Biochemist: The binder covers a mostly helical surface of NusB, a transcription antitermination protein, here from unclassified Alphaproteobacteria.

The target is: MAGTMTQKKKMTGSKISRKSAARLAAVQAVYQMRANGQKAADVIGEYKIHRLGKPVDGYDMVSPDDDLFAGIVSGVEERSDALKEVIDASLSARNDAKTSHRLETLEQLLGSILLCGSFELLAHKEIDAPIVIADYLEVTHSFYEGGEPKLINGVLDRVKTSFRGS

The starting nanobody is: QVQLQESGGGLVQAGGSLRLSCAASGRISVVFEMGWYRQAPGKERELVATIDIFGDANYADSVRGRFTIARDNAKNTVYLQMNSLNPEDTAVYYCNARARLPGESVAYDYWGQGTQVTVSS

This is the structural model for those sequences.
């Protein structure tokens, strides 16, 4: 289970933008970093090399926003301790005691989605929170068919309300 | 309950410096942001500086370059170094923390009682 990421369906119901593609790529990069211990700089470099050296069918792919991608990946690495603290607190807030209440015990891809989403909500204060949350819900829907989007929404909404409630 | 305790205020001559500190105590789950606000007689309370959980600071234009905010997350303590003080900085300075307590679903703002800073010309 851990260490394997399979996208069950493409993101649907929305027009794919360069920013939405960057968020999906950032989640995949953070997942890779958590699975194998690579540094953000190395993962970002590998991503750029793979994009630049490959032929791309213009109708089949949208190029991610490189600056947003790199900013999320490096920001998650740099601020991982603070992000873990915020996510753990939001996971342990009421609702349901049946599931894990800590980031490190969540399924790795779910943890990676929470890290990227929480980073943006805390760091990218100029971006409307509903836009950020909606994009990470779309990422979640592309990998999961169960209740995982409800978990992601609940946690990210608590992060937003706690930080941006002014 | 959360308590915020300010210290470091007092009387200083123009051009001088003061360092304020504020410790948040009590049972706290997360402190998302801490900051300093001030209120001069007859004026509205105004933002001076904030610092978030990442250590990123924001300053009012009137203090930028003269004041520095810093945060010790392990101690839930915030500091304000105030340099090149002038009489217009005279005010009661209030500490603020946006924090979530154990068992709460959201964060709330907590305030200290204030500490007087008086800058004489």
């Amino acid at each position: 289970m851990a260490g394997t990421m399979t996208q069950k369906k493409k993101m649907t119901g929305s027009k794919i933008s360069r920013k939405s593609a960057a968020r999906l790529a950032a989640v995949q990069a953070v997942y890779q970093m958590r699975a194998n211990g690579q540094k953000a700089a190395d993962v970002i470099g590998e991503y750029k090399i793979h994009r630049l050296g490959k032929p791309v069918d213009g109708y089949d792919m949208v190029s991610p926003d490189d600056d947003l991608f790199a900013g999320i990946v490096s920001g998650v690495e740099e601020r991982s301790d603070a992000l873990k603290e915020v996510i753990d607190a939001s996971l342990s807030a009421r609702n349901d005691a049946k599931t894990s209440h800590r980031l490190e015990t969540l399924e790795q891809l779910l943890g990676s989605i929470l890290l990227c989403g929480s980073f943006e909500l805390l760091a990218h204060k100029e971006i409307d929170a509903p836009i950020v949350i909606a994009d990470y819900l779309e990422v979640t829907h592309s990998f999961y068919e169960g209740g995982e989007p409800k978990l992601i929404n609940g946690v990210l909404d608590r992060v937003k309300t706690s930080f941006r409630g002014s | 309950q959360v308590q915020l305790q300010e210290s470091g205020g007092g009387l200083v001559q123009a051009g001088g410096s003061l360092r304020l500190s504020c410790a948040a105590s009590g049972r706290i789950s997360v402190v998302f942001e801490m900051g300093w606000y001030r209120q001069a007689p007859g004026k509205e309370r105004e933002l001076v500086a904030t610092i978030d959980i990442f250590g990123d600071a924001n300053y009012a234009d009137s203090v930028r370059g003269r004041f520095t905010i810093a945060r010790d997350n392990a101690k839930n303590t915030v500091y304000l170094q105030m340099n090149s003080l002038n009489p217009e900085d005279t005010a009661v300075y209030y500490c603020n923390a946006r924090a979530r307590l154990p068992g709460e679903s959201v964060a709330y703002d907590y305030w200290g009682q204030g500490t007087q800073v008086t800058v004489s010309s």

What is that surface like?

Structural biologist: It is a hydrophobic patch, including Ala82, Val86, Leu122 and Phe163, bordered by the basic Arg79, Lys125 and Arg158. Numbering runs sequentially along each chain, without an antibody scheme. Every structure and binding effect here is predicted, and none is measured.

Biochemist: With the starting nanobody as the reference, is Asp52→Glu/Phe54→Tyr a gain or a loss?

Structural biologist: A large predicted loss. In the reference's CDR2, Asp52 forms a salt bridge with target Lys125, and Phe54 nestles among target Arg79, Ala82, Leu83, Leu122 and Ala123. The variant has no reliable placement, and either the longer acid or the added hydroxyl could be responsible.

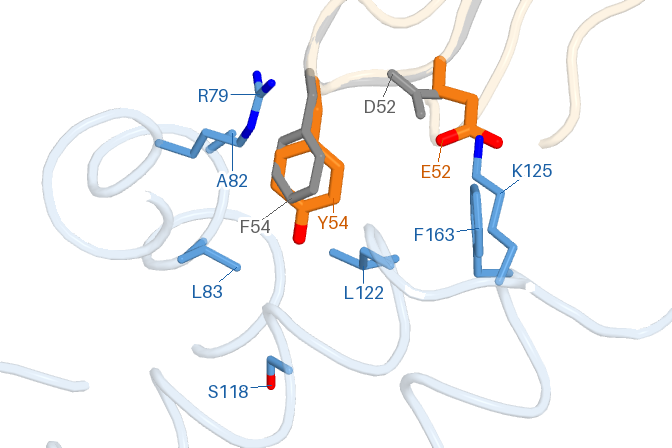
Asp52→Glu/Phe54→Tyr overlaid on the reference pose near target Arg79, Leu122 and Lys125, with old side chains gray, new ones orange and target residues blue. In every panel, a dashed line is a polar contact in that particular model; only those that persist from model to model count as bonds in the text.

Biochemist: What happens to binding with Ser29→Val?

Structural biologist: It is predicted to decrease. Ser29, in CDR1, only grazes target Ala89, and with valine the binding position becomes uncertain. So slight a contact doesn't explain that.

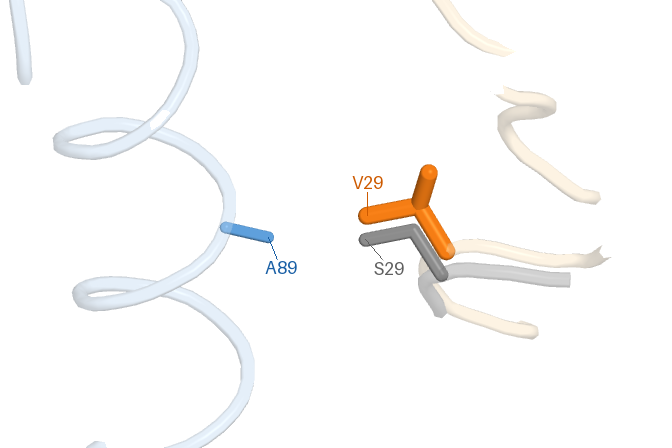
Ser29→Val beside target Ala89.

Biochemist: Would Arg98→Pro make it a poorer binder?

Structural biologist: Yes, a far poorer one by prediction. Arg98, in CDR3, just brushes target Ser162, Phe163 and Arg164. The variant finds no convincing fit, perhaps because proline removes a backbone NH and distorts the loop's base.

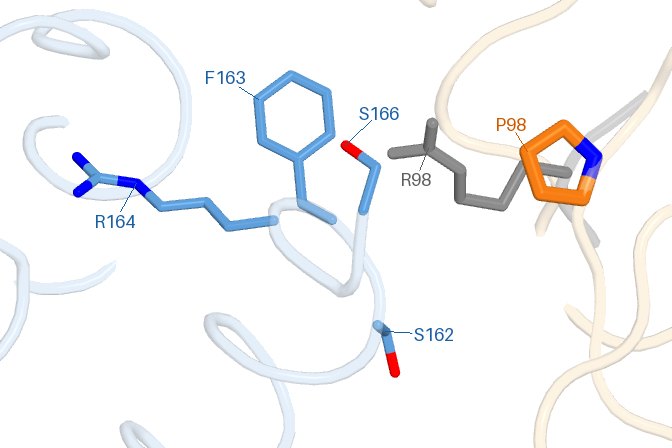
Arg98→Pro overlaid on the reference pose near target Ser162, Phe163 and Arg164.

Biochemist: Is Ser29→Val/Ala107→Tyr a gain or a loss?

Structural biologist: A large computed loss, with no dependable arrangement of the complex. Ala107, in CDR3, rests against target Ser162. The drop exceeds that for Ser29→Val alone, suggesting that there is little room for tyrosine.

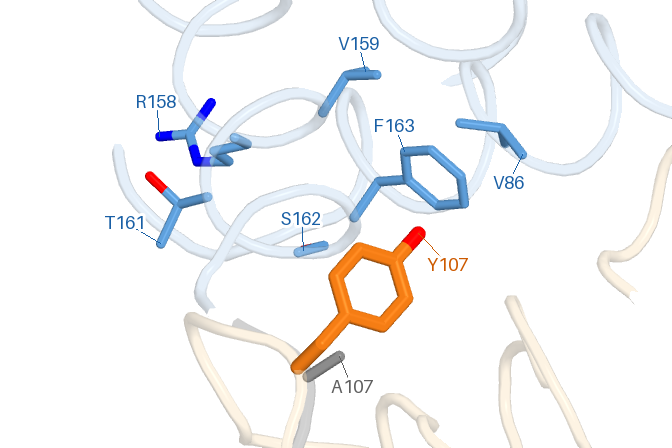
Ala107→Tyr overlaid on the reference pose near target Thr161, Ser162 and Phe163.

Biochemist: What does Phe32→Lys do?

Structural biologist: Predicted binding falls sharply. Phe32, in CDR1, lies against target Val86, Ser162 and Phe163. Lysine yields no trustworthy complex, plausibly because it puts a charge where a ring covered nonpolar surface.

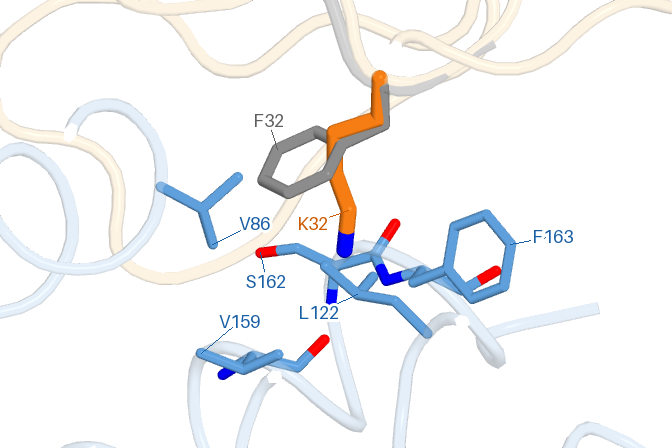
Phe32→Lys overlaid on the reference pose near target Val86, Ser162 and Phe163.

Biochemist: Suppose Phe54→Leu/Ala107→Gly were present. Would it bind more poorly?

Structural biologist: No, it is predicted to bind better, and becomes the reference. Leu54 keeps the backbone hydrogen bond to target Arg79 and most of the ring's packing, trading target Ala82 for Phe119. Gly107 only skims target Thr161 and Ser162, while the binder's Arg98 settles against target Phe163. Leucine may fit more easily, or glycine may relieve crowding; their effects can't be separated.

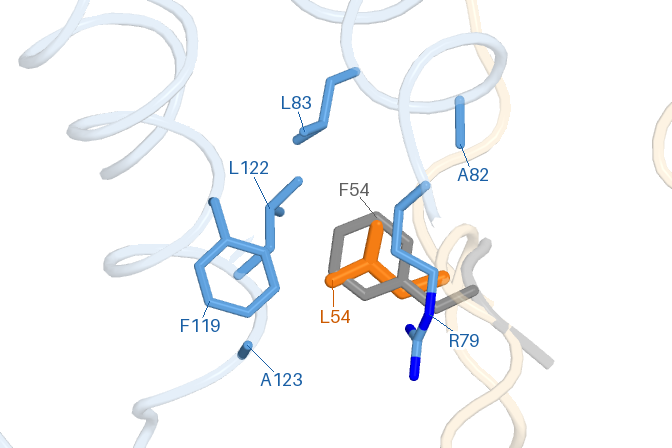
Phe54→Leu among target Arg79, Leu83, Phe119, Leu122 and Ala123.

Biochemist: Is Asp52→Glu alone a gain or a loss?

Structural biologist: A large predicted loss, leaving the pose unresolved. Asp52 pairs with target Lys125 while touching target Phe163. Glutamate keeps the charge, so its extra methylene probably misplaces the carboxylate. This edit could also account for the earlier loss with Phe54→Tyr.

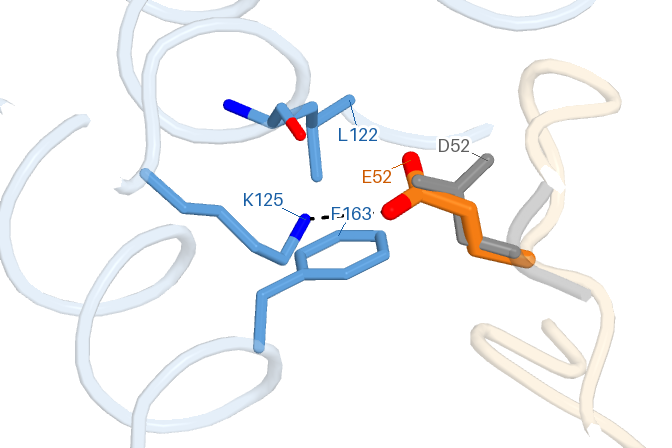
Asp52→Glu near target Leu122, Lys125 and Phe163.

Biochemist: What happens with Phe32→Gly/Asp52→Gly?

Structural biologist: Modelled binding drops steeply, and no clear complex emerges. The edits strip away both the ring against target Val86 and the acid paired with target Lys125, and may loosen two loops. Their separate costs are unknown.

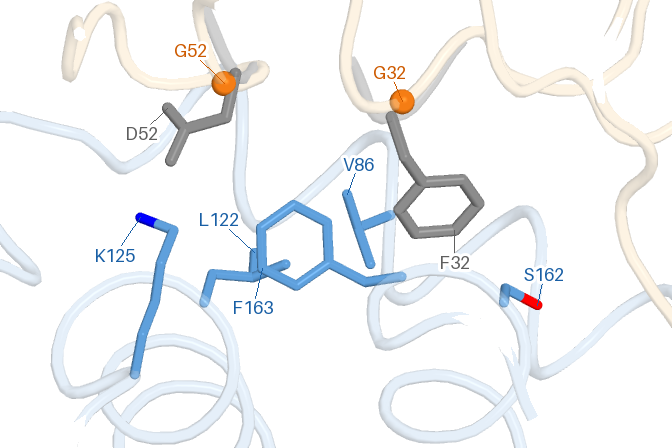
Phe32→Gly/Asp52→Gly overlaid on the reference pose near target Val86, Lys125 and Phe163.

Biochemist: Would Arg100→Met weaken binding?

Structural biologist: No, it is expected to strengthen it, and the reference now includes this edit. Arg100, in CDR3, hydrogen-bonds to target Ser90, Ser162 and the backbone of Ala89. Methionine simply leans on that alanine, while the binder's Val30 picks up target Val86 and its Val106 reaches target Thr161. Those hydrogen bonds may not have repaid the cost of holding a positive charge near target Arg158.

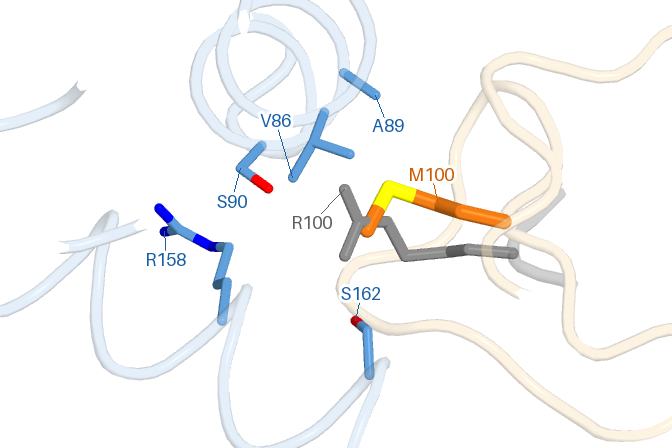
Arg100→Met near target Ala89, Ser90, Arg158 and Ser162.

Biochemist: Is Glu33→Lys/Leu54→Met a gain or a loss?

Structural biologist: A predicted loss. Lys33, in CDR1, presses on target Phe163, which glutamate hardly reached. Met54 retains leucine's partners, adding target Phe119 and a backbone hydrogen bond to target Arg79. These contacts don't explain the decline; the charge reversal near a basic surface or methionine's flexibility might.

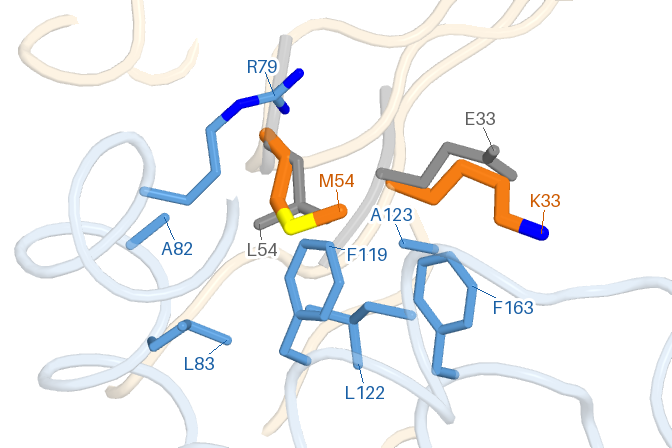
Glu33→Lys/Leu54→Met near target Arg79, Phe119, Leu122 and Phe163.

Biochemist: What does Leu54→Ala/Val106→Tyr do to binding?

Structural biologist: It decreases greatly in the prediction. Ala54 still meets target Arg79 but falls short of Leu122 and Ala123. Tyr106, in CDR3, keeps target Thr161 and adds contact with Arg158 and a hydrogen bond to Asp157, yet the binder's Phe32 loses target Phe163. An underfilled pocket at 54 is a plausible cause, though tyrosine may contribute.

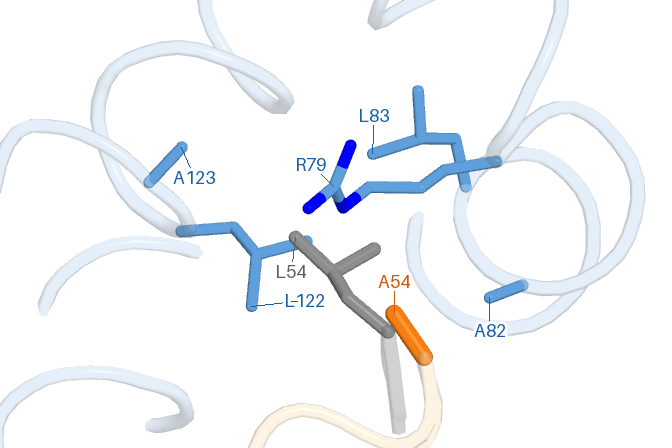
Leu54→Ala near target Arg79, Leu122 and Ala123.

Biochemist: Would Ile53→Trp give a poorer binder?

Structural biologist: Yes, a much poorer one is predicted. Ile53, in CDR2, fits against target Ala82 and Val86 on a helix face. With tryptophan the binder has no credible placement, probably because the indole is too bulky.

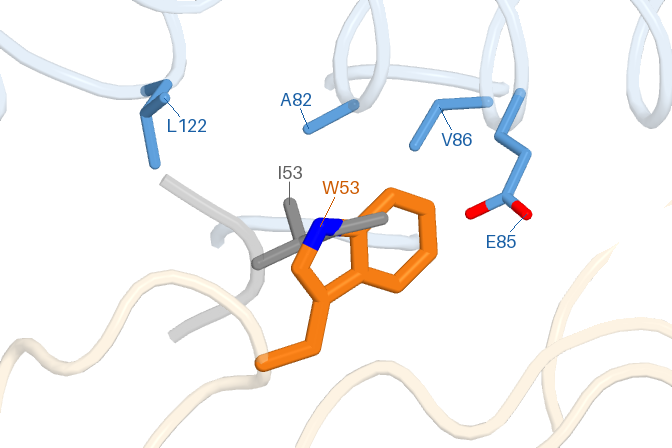
Ile53→Trp near target Ala82, Glu85 and Val86.

Biochemist: Is Phe32→Glu/Asp109→Phe a gain or a loss?

Structural biologist: A large computed loss, with the binding mode undetermined. Asp109, in CDR3, has no lasting target contact, whereas Phe32 covers target Val86 and Phe163. An acid there is the likelier cause, echoing lysine, but neither edit is isolated.

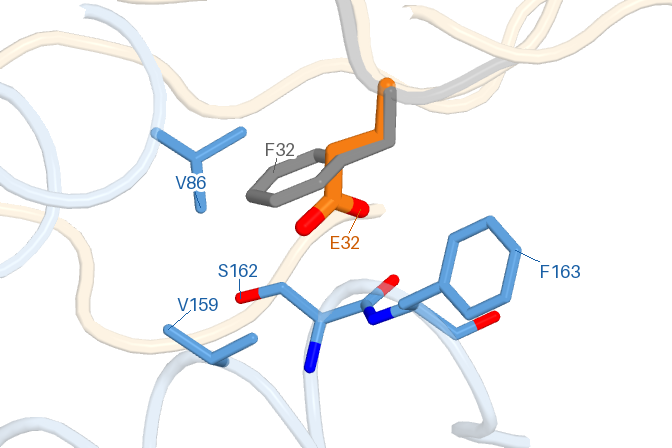
Phe32→Glu overlaid on the reference pose near target Val86, Ser162 and Phe163.

Biochemist: What happens with Gly107→Pro?

Structural biologist: Predicted binding decreases. In the reference, the Gly107 backbone hydrogen-bonds to target Ser162. Proline, lacking an NH, merely touches it, and the binder's Arg98 and Val106 both lose their hold on target Thr161. The rigid ring probably shifts CDR3.

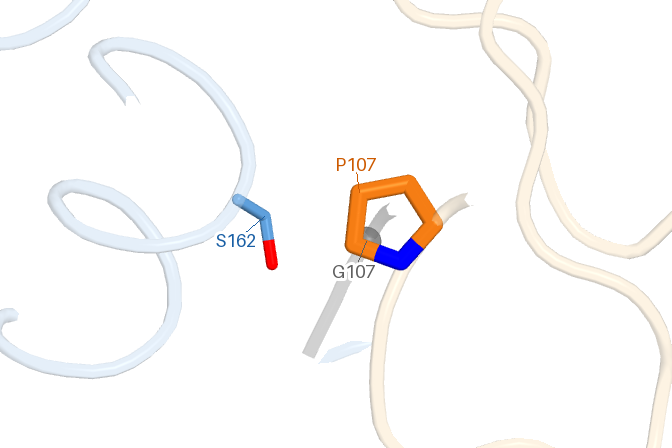
Gly107→Pro beside target Ser162.

Biochemist: Suppose Phe32→Asn were present. Would binding suffer?

Structural biologist: Yes, heavily, according to the prediction. Asparagine hydrogen-bonds to the backbone of target Ser162 and Phe163, but both it and the binder's Val30 lose touch with target Val86. Polar bonds apparently cannot replace the ring's hydrophobic coverage.

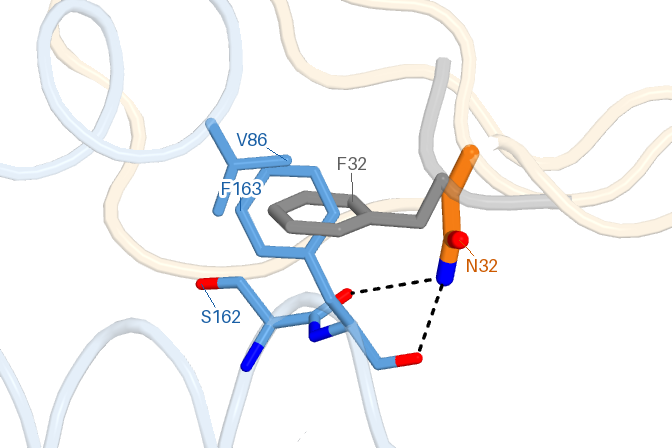
Phe32→Asn near target Val86, Ser162 and Phe163.

Biochemist: Is Met100→Trp/Val106→Leu a gain or a loss?

Structural biologist: A large predicted loss. Trp100 spreads beyond target Ala89 to Ser90, Arg158 and Ser162, hydrogen-bonding to the last, while Leu106 stays on target Thr161. However, the binder's Ile53 leaves target Ala82, and its Arg98 loses a hydrogen bond to the target's Thr161 backbone. The combined bulk may push the binder out of position.

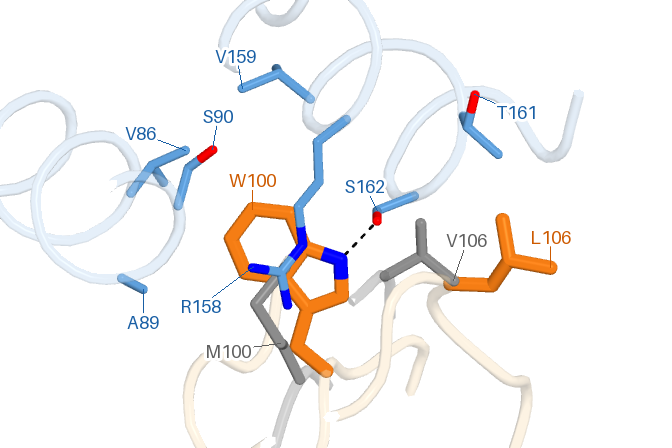
Met100→Trp/Val106→Leu near target Ala89, Arg158, Thr161 and Ser162.

Biochemist: What does Phe32→Tyr do?

Structural biologist: Predicted binding increases, making this the reference. Tyrosine preserves the ring's contacts with target Val86, Ser162 and Phe163. In CDR3, Met100 and the Ser105 backbone now engage target Arg158. The hydroxyl has no evident hydrogen-bond partner on the target, so its benefit may be indirect.

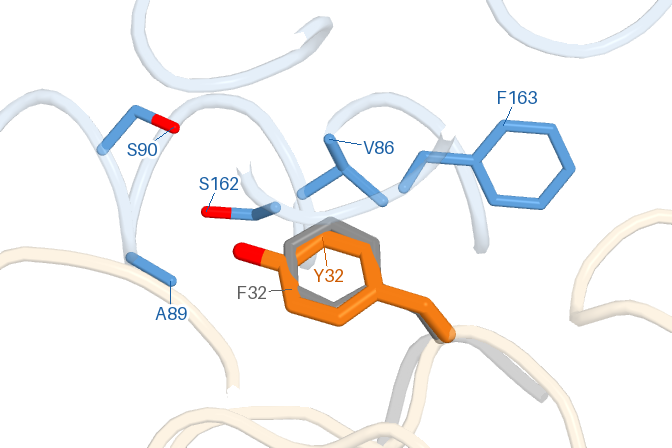
Phe32→Tyr near target Val86, Ser162 and Phe163.

Biochemist: Would Val31→Ile/Ser105→Arg make a poorer binder?

Structural biologist: No, predicted binding is about as good as before, and the reference stands. Neither residue at 31, in CDR1, steadily touches the target. Arg105 keeps the backbone hydrogen bond to target Arg158 and reaches target Asn95, but repulsion between the arginines may cancel any benefit.

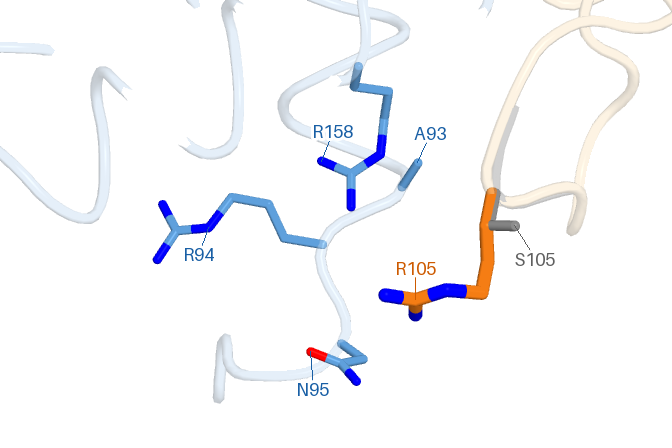
Ser105→Arg near target Asn95 and Arg158.

Biochemist: Which design comes out best overall?

Structural biologist: The one carrying Phe32→Tyr/Phe54→Leu/Arg100→Met/Ala107→Gly. Its interface is confidently modelled, and it is predicted to bind far better than the starting nanobody.

Its sequence is: QVQLQESGGGLVQAGGSLRLSCAASGRISVVYEMGWYRQAPGKERELVATIDILGDANYADSVRGRFTIARDNAKNTVYLQMNSLNPEDTAVYYCNARAMLPGESVGYDYWGQGTQVTVSS

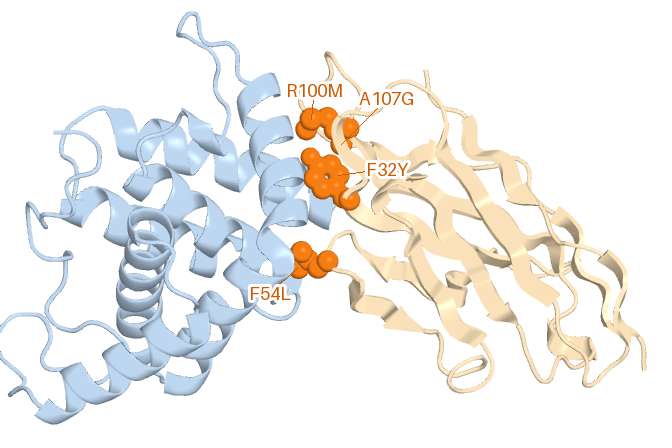
The whole final complex, with the target pale blue, the binder pale orange and side chains that differ from the start as orange spheres.

Biochemist: So what does this target want from a binder?

Structural biologist: The predictions favor a hydrophobic center: an aromatic ring at binder position 32, preferably tyrosine, over target Val86 and Phe163, supported by Val30 and a compact Ile53. Leucine suits 54, against target Leu122 and Ala123, and glycine suits 107, beside target Ser162, though these two gain only as a tested pair. Methionine is favored over arginine at 100, on target Ala89.

At the rim, the binder's Asp52 pairs with target Lys125 and seems to need its short reach. Its Asp56 pairs with target Arg79, although no variant probes that.

The predictions disfavor charged or small polar residues at 32, glutamate at 52, tryptophan at 53, valine at 29 and proline at 98 or 107. Paired edits also caution against shrinking 54 or adding bulk at 100, 106 and 107. Extra contacts seem to offer little when they disturb the central packing.